The target was a PABC domain-containing protein from the bony vertebrates (Euteleostomi), possibly a single domain of a longer chain. Its site was mostly helical, running from K44 to E72 through a loop at Q59 to L62 and taking in a further stretch from L99 to E106.

Target sequence: MIRGPEQHLGAQLQAPMHLAGVHVQGQDPLSASMLAAAPPQEQKQMPGERLFPLIQNMQPTLAGKITGMLLELDNSELLHMLESPESLHSKVDEAVAVLQDQCAQEAVAYMH

The binder was an antibody Fv, numbered here sequentially along each chain.

Starting design: VH: QVQLQQSRAELARPGASVKMSCKASGYTSRYDLMQWVKQRPGQALEWIGYIFPFLNIKKNNQKFKDKATLTADKSSSTAYMQLSSLTSDDSAVYYCARDYLNDVYWGQGTTLTVSS VL: DIVLTQSPAILSVTPGDSVSLSCRASQSISNYLHWYQQRSHESPRLLITYASNLASGIPSRFSGNGSGTDFTLNINSVETEDFGMYFCQQNYSSLYTFGGGTKLEIK

Backbone model:
């Protein structure tokens, strides 16, 4: 699998954060108590809806897959990523690396 | 290998609505987005929007906000686009596409002809 | 909206020539610029992702460079299969846009 250019998220988040920084806060901040009170399906939906646009700014082509992978993290990590651009950047980079490794493993399995 | 099979060509009258489909098969993921793109004959590609079925997140190009409605059926790996209030400007080939790691898979296109 | 302006609109060449196609963005888009080829009556085909990375299965005679606002697609030694339309596309903003295209035709 040929590895695509990996944008370091720090620089790209700083640029898109200009747009986010001027937005009126339209969503309630997500809290641990809100997640703990939510039904199981909403426990992925609530952080997913907030993470997806942030991840899309970093990795537009892989946004869905990365969001799905990161939603497997526990609630404390999900909340931390929503509050810390650096933490989110690090986890997105890790997810990209995993996806690249899975593509290589699938190519090997195909060969039998 | 991912294949995207789009529904058959449509002929419609002005003012009507049509709903076209795009079914993914082969190696697929429940986390895949489906993109939709318009191309009039001899013209550039125009991004319509996407749907992320896992979280039911949708985004439309503002130009298509009242024109195109994107839906999906997660159980069948099928995405849908409904075009409403058709005019001759809606006559085009419509593509679905799905991003992958260093590639983009495209459907074969659905041709819509709106005749008065 | 981020406007992508491609030039020239038409490029007439002989097989074996090397060519460069231009895409200019109305604002900086970093390296979030992708190139597609579309032959007559076919679906688009990804050539280059993130300005310079060859997509899967694309011959090495294709290359891309640039960042910010000015981007170039290079085709070294054009082959007969290369004639057709070439589009750039950006996904820097959540409103994806395409360039108007460059037609590569046989002279």

All structures and binding effects described here came from computation, and none was measured.

In the starting model, heavy-chain L33, Y50, F52 and I57 gathered around the target's F52, and heavy-chain D32 formed a salt bridge with target K65. Heavy-chain L101 lay against target L62, Q100 and C103, while light-chain Y32 and N91 met target P60.

In round 1, what heavy-chain I57→L + light-chain L54→F + Y96→L produced was far weaker predicted binding, with no reliable pose. I57 had rested on target F52, Y96 had hydrogen-bonded to target Q56, and L54 had made no lasting contact. Leucine cannot supply tyrosine's hydrogen bond, but the loss could not be assigned to any one mutation.

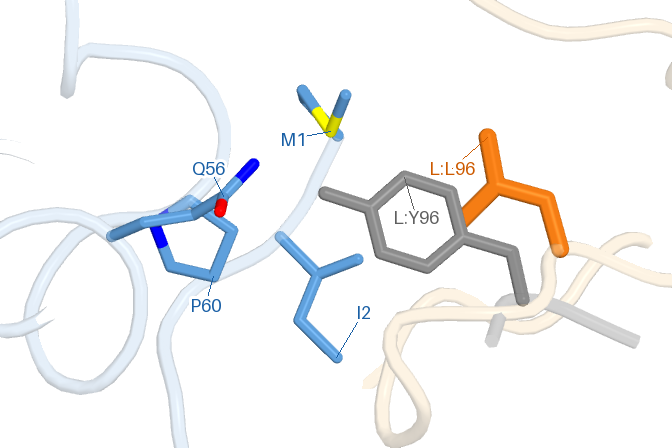
Light-chain Y96→L is shown near target Q56 and P60, with the old side chain gray, the new one orange and target residues blue. These views use one predicted model apiece and draw its polar contacts as dashes; the text follows the consensus of the predictions, so the two can differ.

Heavy-chain L33→M + light-chain Y92→F, placed in the starting design in round 2, shifted predicted binding favorably, and both were kept. The pose moved. Methionine, longer and more flexible than leucine, held on to target F52 and also reached A63 and G64. Light-chain F92 lay against target Q7 and H8, where tyrosine had only grazed Q12. Either closer fit might have helped.

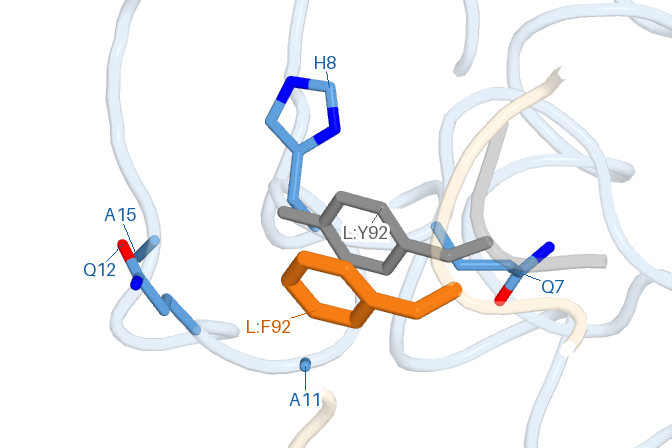
Light-chain Y92→F is shown with target Q7, H8 and Q12.

Within the binder, round 3's heavy-chain D99→N + light-chain Y32→V + S94→A sharply decreased predicted affinity and left no credible pose. D99 had lain against target T61 and Y32 against target P60, while S94 had brushed target G4 and P5. Aromatic rings stack well on proline, so the short valine was a plausible cause, as was the loss of aspartate's charge.

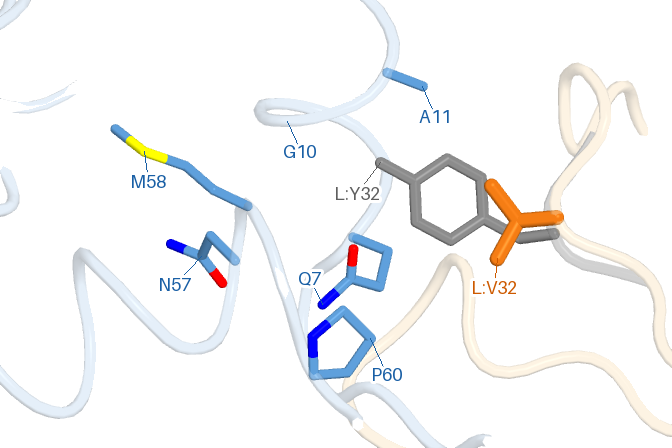
Light-chain Y32→V is shown on the earlier design's pose, beside target N57, M58 and P60.

What light-chain F92→W produced in round 4 was weaker modelled binding. The pose shifted, and the tryptophan only skimmed target Q14, giving up phenylalanine's contacts with Q7 and H8. The larger ring may have been unable to settle in the same place.

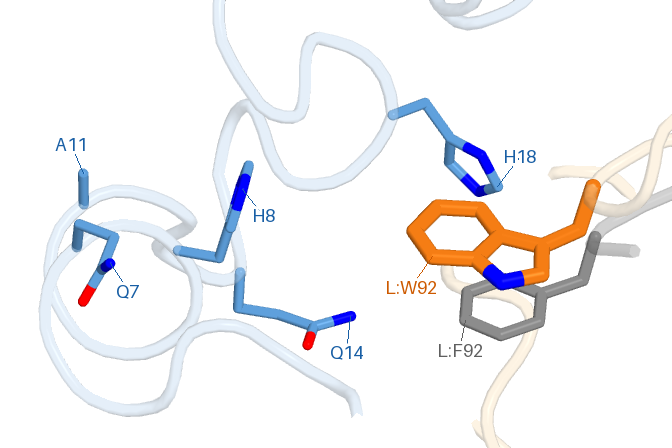
Light-chain F92→W is shown with target Q7, H8 and Q14.

In round 5, heavy-chain Y31→I + light-chain Y50→D + F92→L, placed in the best design so far, moved predicted binding strongly for the worse. No dependable pose emerged. The three rings had covered target K65 and G68, target I2, and target Q7 and H8, respectively. Removing so much flat surface may have been costly, though the individual shares were unknown.

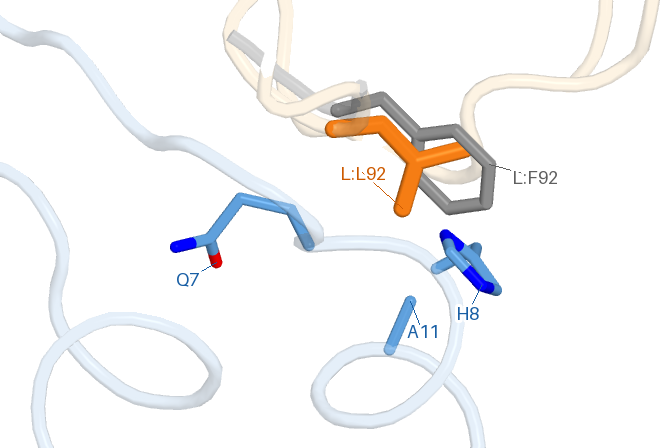
Light-chain F92→L is shown on the earlier design's pose, near target Q7, H8 and A11.

Round 6's heavy-chain F54→W greatly decreased the binder's computed affinity, and the complex could not be modelled with confidence. Phenylalanine had only grazed target Q45 and L71, so lost contacts explained little. Possibly the bulkier indole crowded the target or disturbed its own CDR-H2 loop.

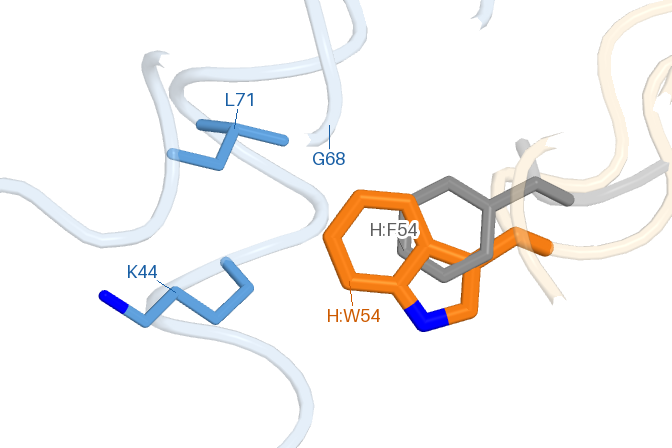
Heavy-chain F54→W is shown with target K44, G68 and L71.

What heavy-chain L55→H + light-chain S93→H produced in round 7 was much weaker predicted binding. L55 had fitted against target Q45 and G48, with a backbone hydrogen bond to Q45. The variant took a different pose, with H55 against target L9, and light-chain position 93 made no stable contact in either form. Glycine leaves a shallow hollow on a helix, which leucine may have filled better than a polar ring.

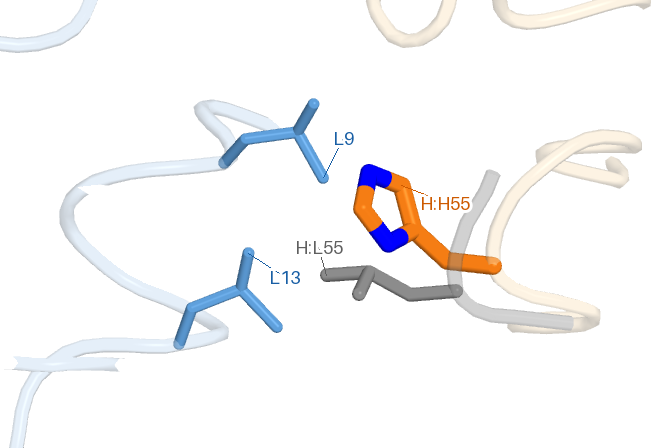
Heavy-chain L55→H is shown near target L9 and L13, with the old binder laid onto the new pose.

Heavy-chain Y27→E + L55→V, introduced in round 8, shifted predicted binding very unfavorably and yielded no trustworthy pose. Y27 had no persistent contact by then, whereas L55 still sat on target Q45 and G48. Valine is hydrophobic but shorter and branched nearer the backbone. This again suggested that leucine's shape mattered, although the new glutamate could have contributed.

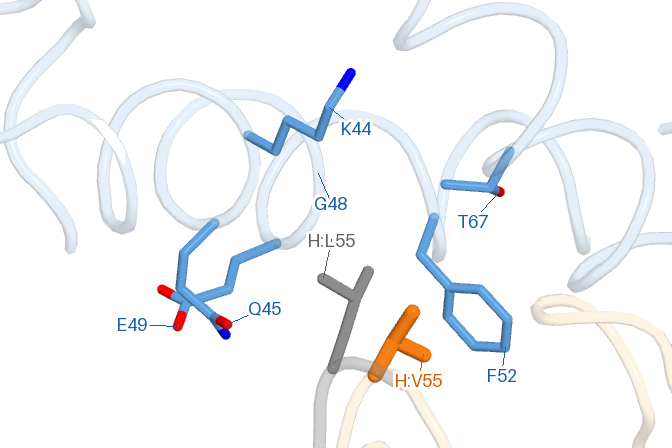
Heavy-chain L55→V is shown on the earlier design's pose, with target Q45, G48 and E49.

In round 9, light-chain Y50→F steeply decreased predicted affinity, leaving no reliable pose. Only a hydroxyl had been removed, and the tyrosine's contact with target I2 did not account for so large an effect. Target Q59 and T61 lay nearby, so a polar role for the hydroxyl was conceivable.

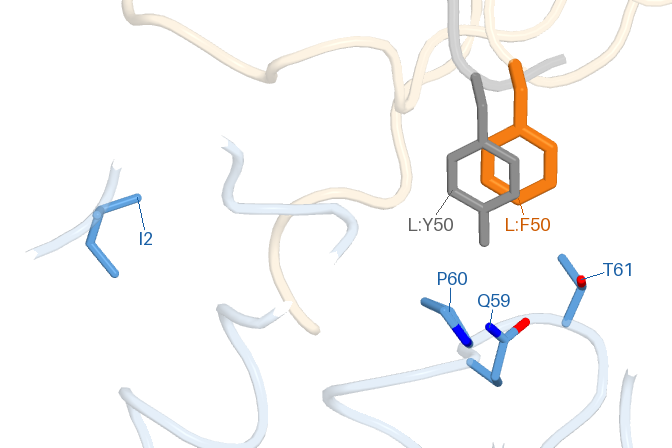
Light-chain Y50→F is shown with target I2, Q59, P60 and T61.

What heavy-chain L101→V produced in round 10 was tighter predicted binding, and it was carried forward. Leucine had been touching target Q100 and C103; valine kept both and added L62 and L99. The more compact side chain apparently sat deeper in this largely hydrophobic patch, enough to outweigh heavy-chain Y31 losing contact with target K65.

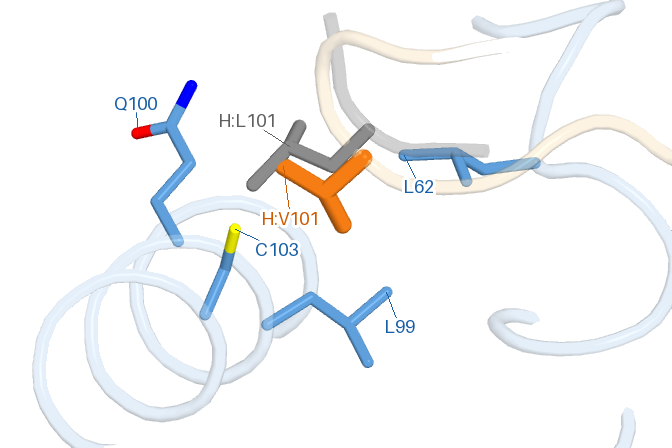
Heavy-chain L101→V is shown among target L62, L99, Q100 and C103.

Light-chain Y32→F, placed in the best design so far in round 11, left predicted binding about where it was and was not retained. In a shifted pose, the ring stayed on target P60 but lost the hydrogen bonds to the backbone of target N57 and M58. The ring therefore seemed to matter more than its hydroxyl.

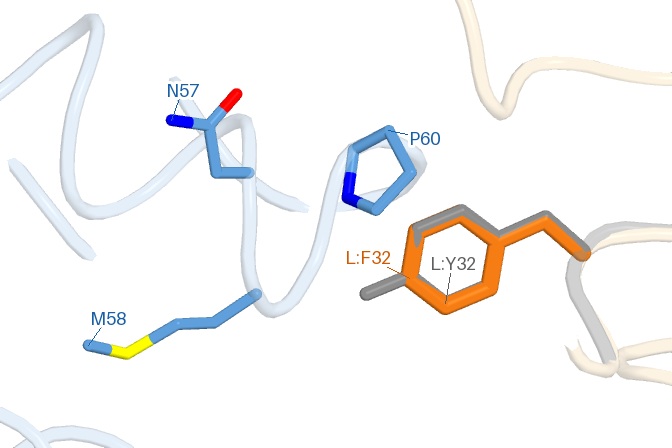
Light-chain Y32→F is shown with target N57, M58 and P60, with the old binder laid onto the new pose.

Round 12's heavy-chain Y100→F + light-chain N91→D + F92→Y decreased the binder's expected affinity. F100 stayed against target K65 but could not hydrogen-bond to E106. D91 remained on target P60, now bringing a charge to a nonpolar ring, and Y92 lost a faint contact with target E6. Light-chain Y50 also came away from target T61. No single cause could be separated out.

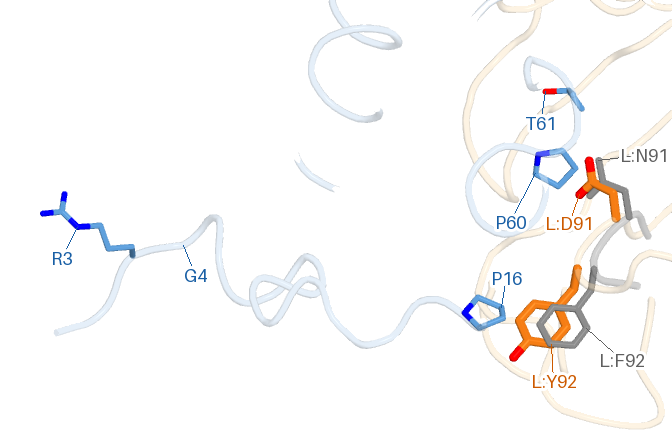
Light-chain F92→Y + N91→D is shown with target R3, P60 and T61.

In round 13, what heavy-chain M33→L + Y100→G + light-chain S93→D produced was tighter predicted binding, and all three were kept. The restored leucine touched only target F52. Glycine gave up tyrosine's packing on target K65 and its bond to E106, merely brushing T61, L62 and K65, and D93 found no lasting partner. As the pose shifted, heavy-chain V101 left target L62, light-chain Y32 lost its bond to target N57, and light-chain Y50 stopped packing against target T61. These losses did not explain the gain, though glycine may have let CDR-H3 settle with less strain.

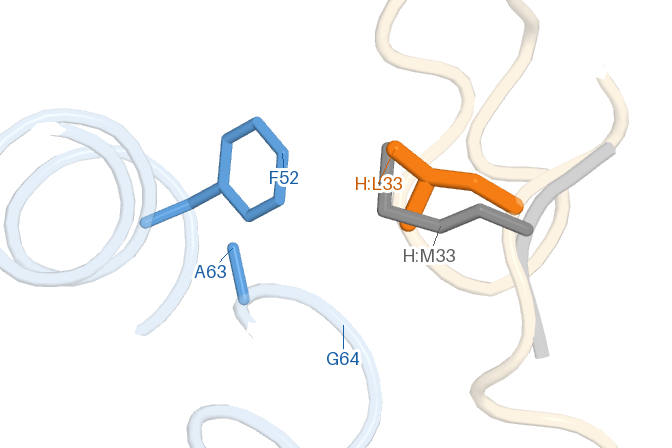
Heavy-chain M33→L is shown with target F52, A63 and G64.

Heavy-chain N102→K + light-chain F92→Y + S94→R, added in round 14, left modelled binding essentially unchanged and was set aside. K102 reached target C103 and Y92 reached target H8, both from positions that had lacked stable contacts. R94 kept serine's contact with target Q56, lay against P53, and hydrogen-bonded to N57 and the P53 backbone. In the shifted pose, light-chain Y32 and Y50 regained target N57 and T61. The cost of ordering and desolvating long, charged side chains may have cancelled these additions.

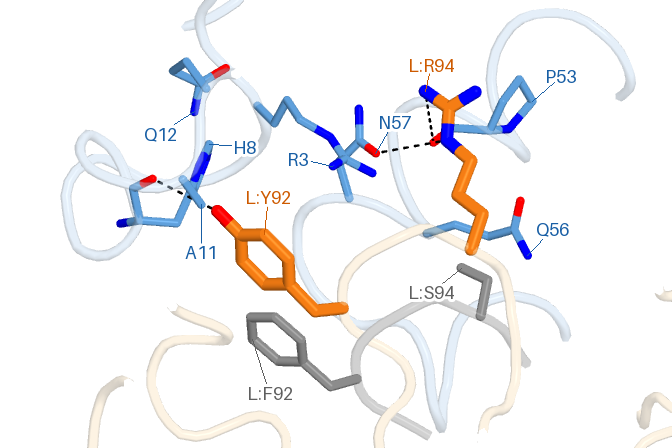
Light-chain S94→R + F92→Y is shown with target H8, P53, Q56 and N57.

Within the binder, light-chain N91→E decreased predicted affinity in round 15. Asparagine had rested on target P60 and by this stage hydrogen-bonded to T61. Glutamate kept only the P60 contact, and the pose moved. Together with the aspartate of round 12, this suggested that a negative charge suited this uncharged loop less well than a neutral amide.

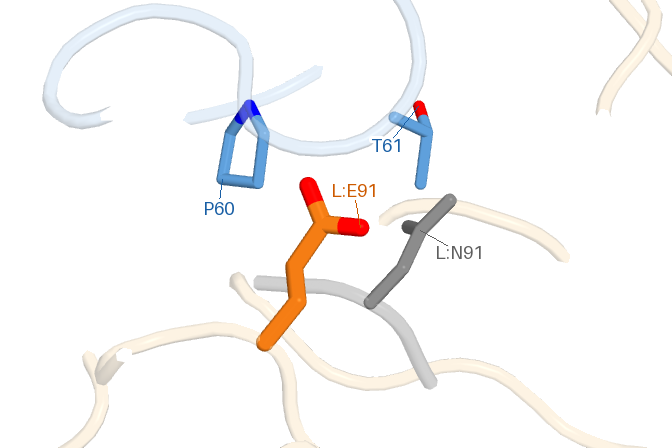
Light-chain N91→E is shown beside target P60 and T61.

What heavy-chain N102→R produced in round 16 was practically unaltered predicted binding, so asparagine stayed. The pose shifted and arginine reached target C103, which asparagine had not. As with lysine earlier, the positive charge found no salt bridge, and the extra contact appeared to be worth little.

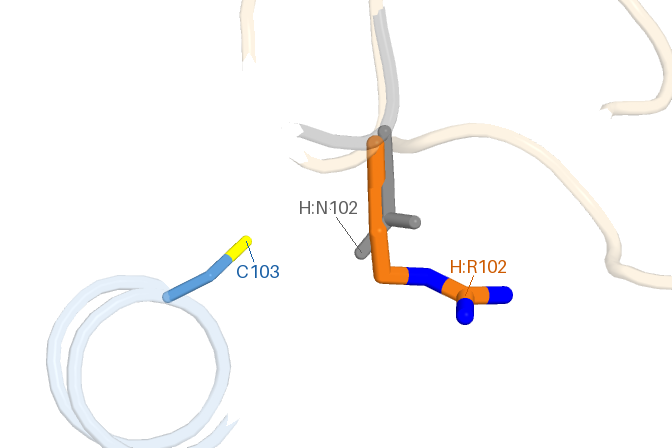
Heavy-chain N102→R is shown beside target C103.

In round 17, heavy-chain Y50→G + F54→W + light-chain Y96→R, placed in the best design so far, shifted predicted binding heavily for the worse, with no credible pose. Heavy-chain Y50 had covered target F52 and hydrogen-bonded to Q56, roles that glycine cannot fill. F54 had only skimmed target K44, Q45 and L71, and Y96 target P60. Since F54→W had been damaging alone, the other two could not be judged separately.

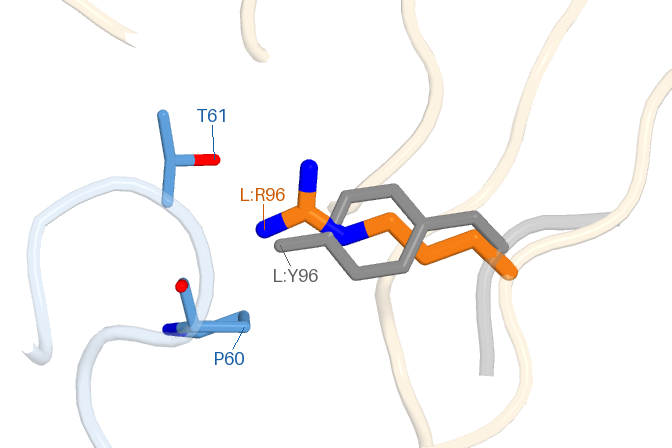
Light-chain Y96→R is shown on the earlier design's pose, near target P60 and T61.

Round 18's heavy-chain V101→D + light-chain N91→T + S94→R greatly decreased computed affinity and gave no dependable pose. V101 had nestled against target L99, Q100 and C103, N91 had engaged target P60 and T61, and S94 had touched target Q56. Arginine at 94 had been tolerated in other company, so the likelier causes were a carboxylate in the hydrophobic patch or the loss of asparagine's amide.

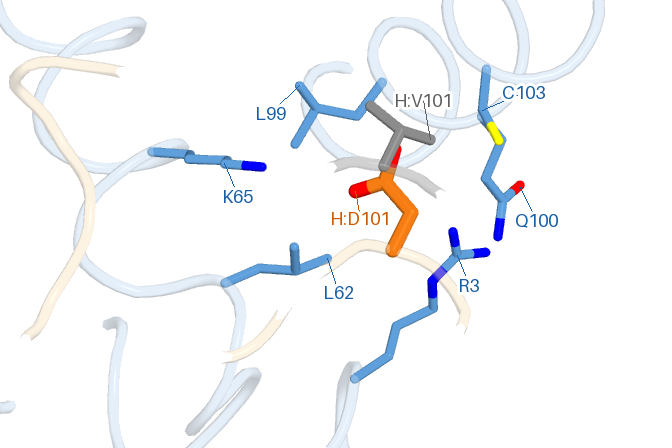
Heavy-chain V101→D is shown on its target neighbors L62, K65, L99, Q100 and C103.

The best design overall was that of round 13, which differed from the start by heavy-chain Y100→G + L101→V + light-chain Y92→F + S93→D. Its predicted binding was far better than the starting design's, and its interface was modelled with confidence.

Final design: VH: QVQLQQSRAELARPGASVKMSCKASGYTSRYDLMQWVKQRPGQALEWIGYIFPFLNIKKNNQKFKDKATLTADKSSSTAYMQLSSLTSDDSAVYYCARDGVNDVYWGQGTTLTVSS VL: DIVLTQSPAILSVTPGDSVSLSCRASQSISNYLHWYQQRSHESPRLLITYASNLASGIPSRFSGNGSGTDFTLNINSVETEDFGMYFCQQNFDSLYTFGGGTKLEIK

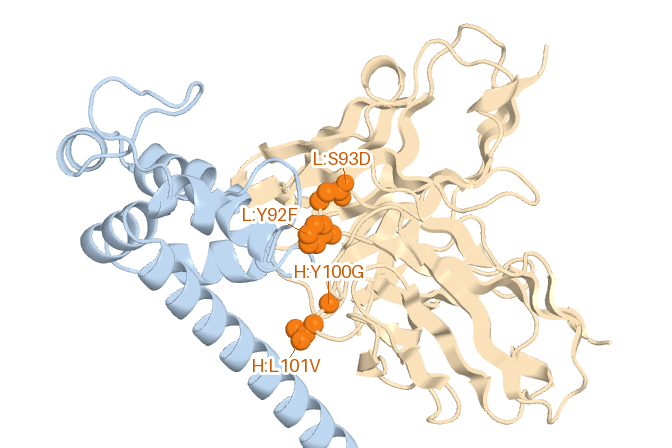
The whole final complex is shown with the target pale blue, the binder pale orange and the side chains that differ from the start as orange spheres.

The predictions favored a binder that surrounded target F52 with hydrophobic and aromatic side chains, here heavy-chain L33, Y50, F52 and I57, with that Y50 also hydrogen-bonding to target Q56. They favored leucine at heavy-chain 55 against target Q45 and G48, and a compact hydrophobic valine at heavy-chain 101 against target L99, Q100 and C103, the one gain traced to a single mutation. The target's P60 and T61 were best served by an aromatic ring at light-chain 32, a neutral asparagine at light-chain 91 and tyrosine at light-chain 50, whose hydroxyl-bearing side chain ended up hydrogen-bonded to T61. Heavy-chain D32 paired with target K65, Y31 bonded to target E72 and D99 lay against target T61, though none was tested alone.

The predictions disfavored tryptophan at heavy-chain 54 or light-chain 92, phenylalanine at light-chain 50, and an acidic residue at light-chain 91 or, less certainly, heavy-chain 101. Long basic side chains at the rim added contacts without improving predicted binding, so a close fit at the central positions appeared to count for more than a larger footprint.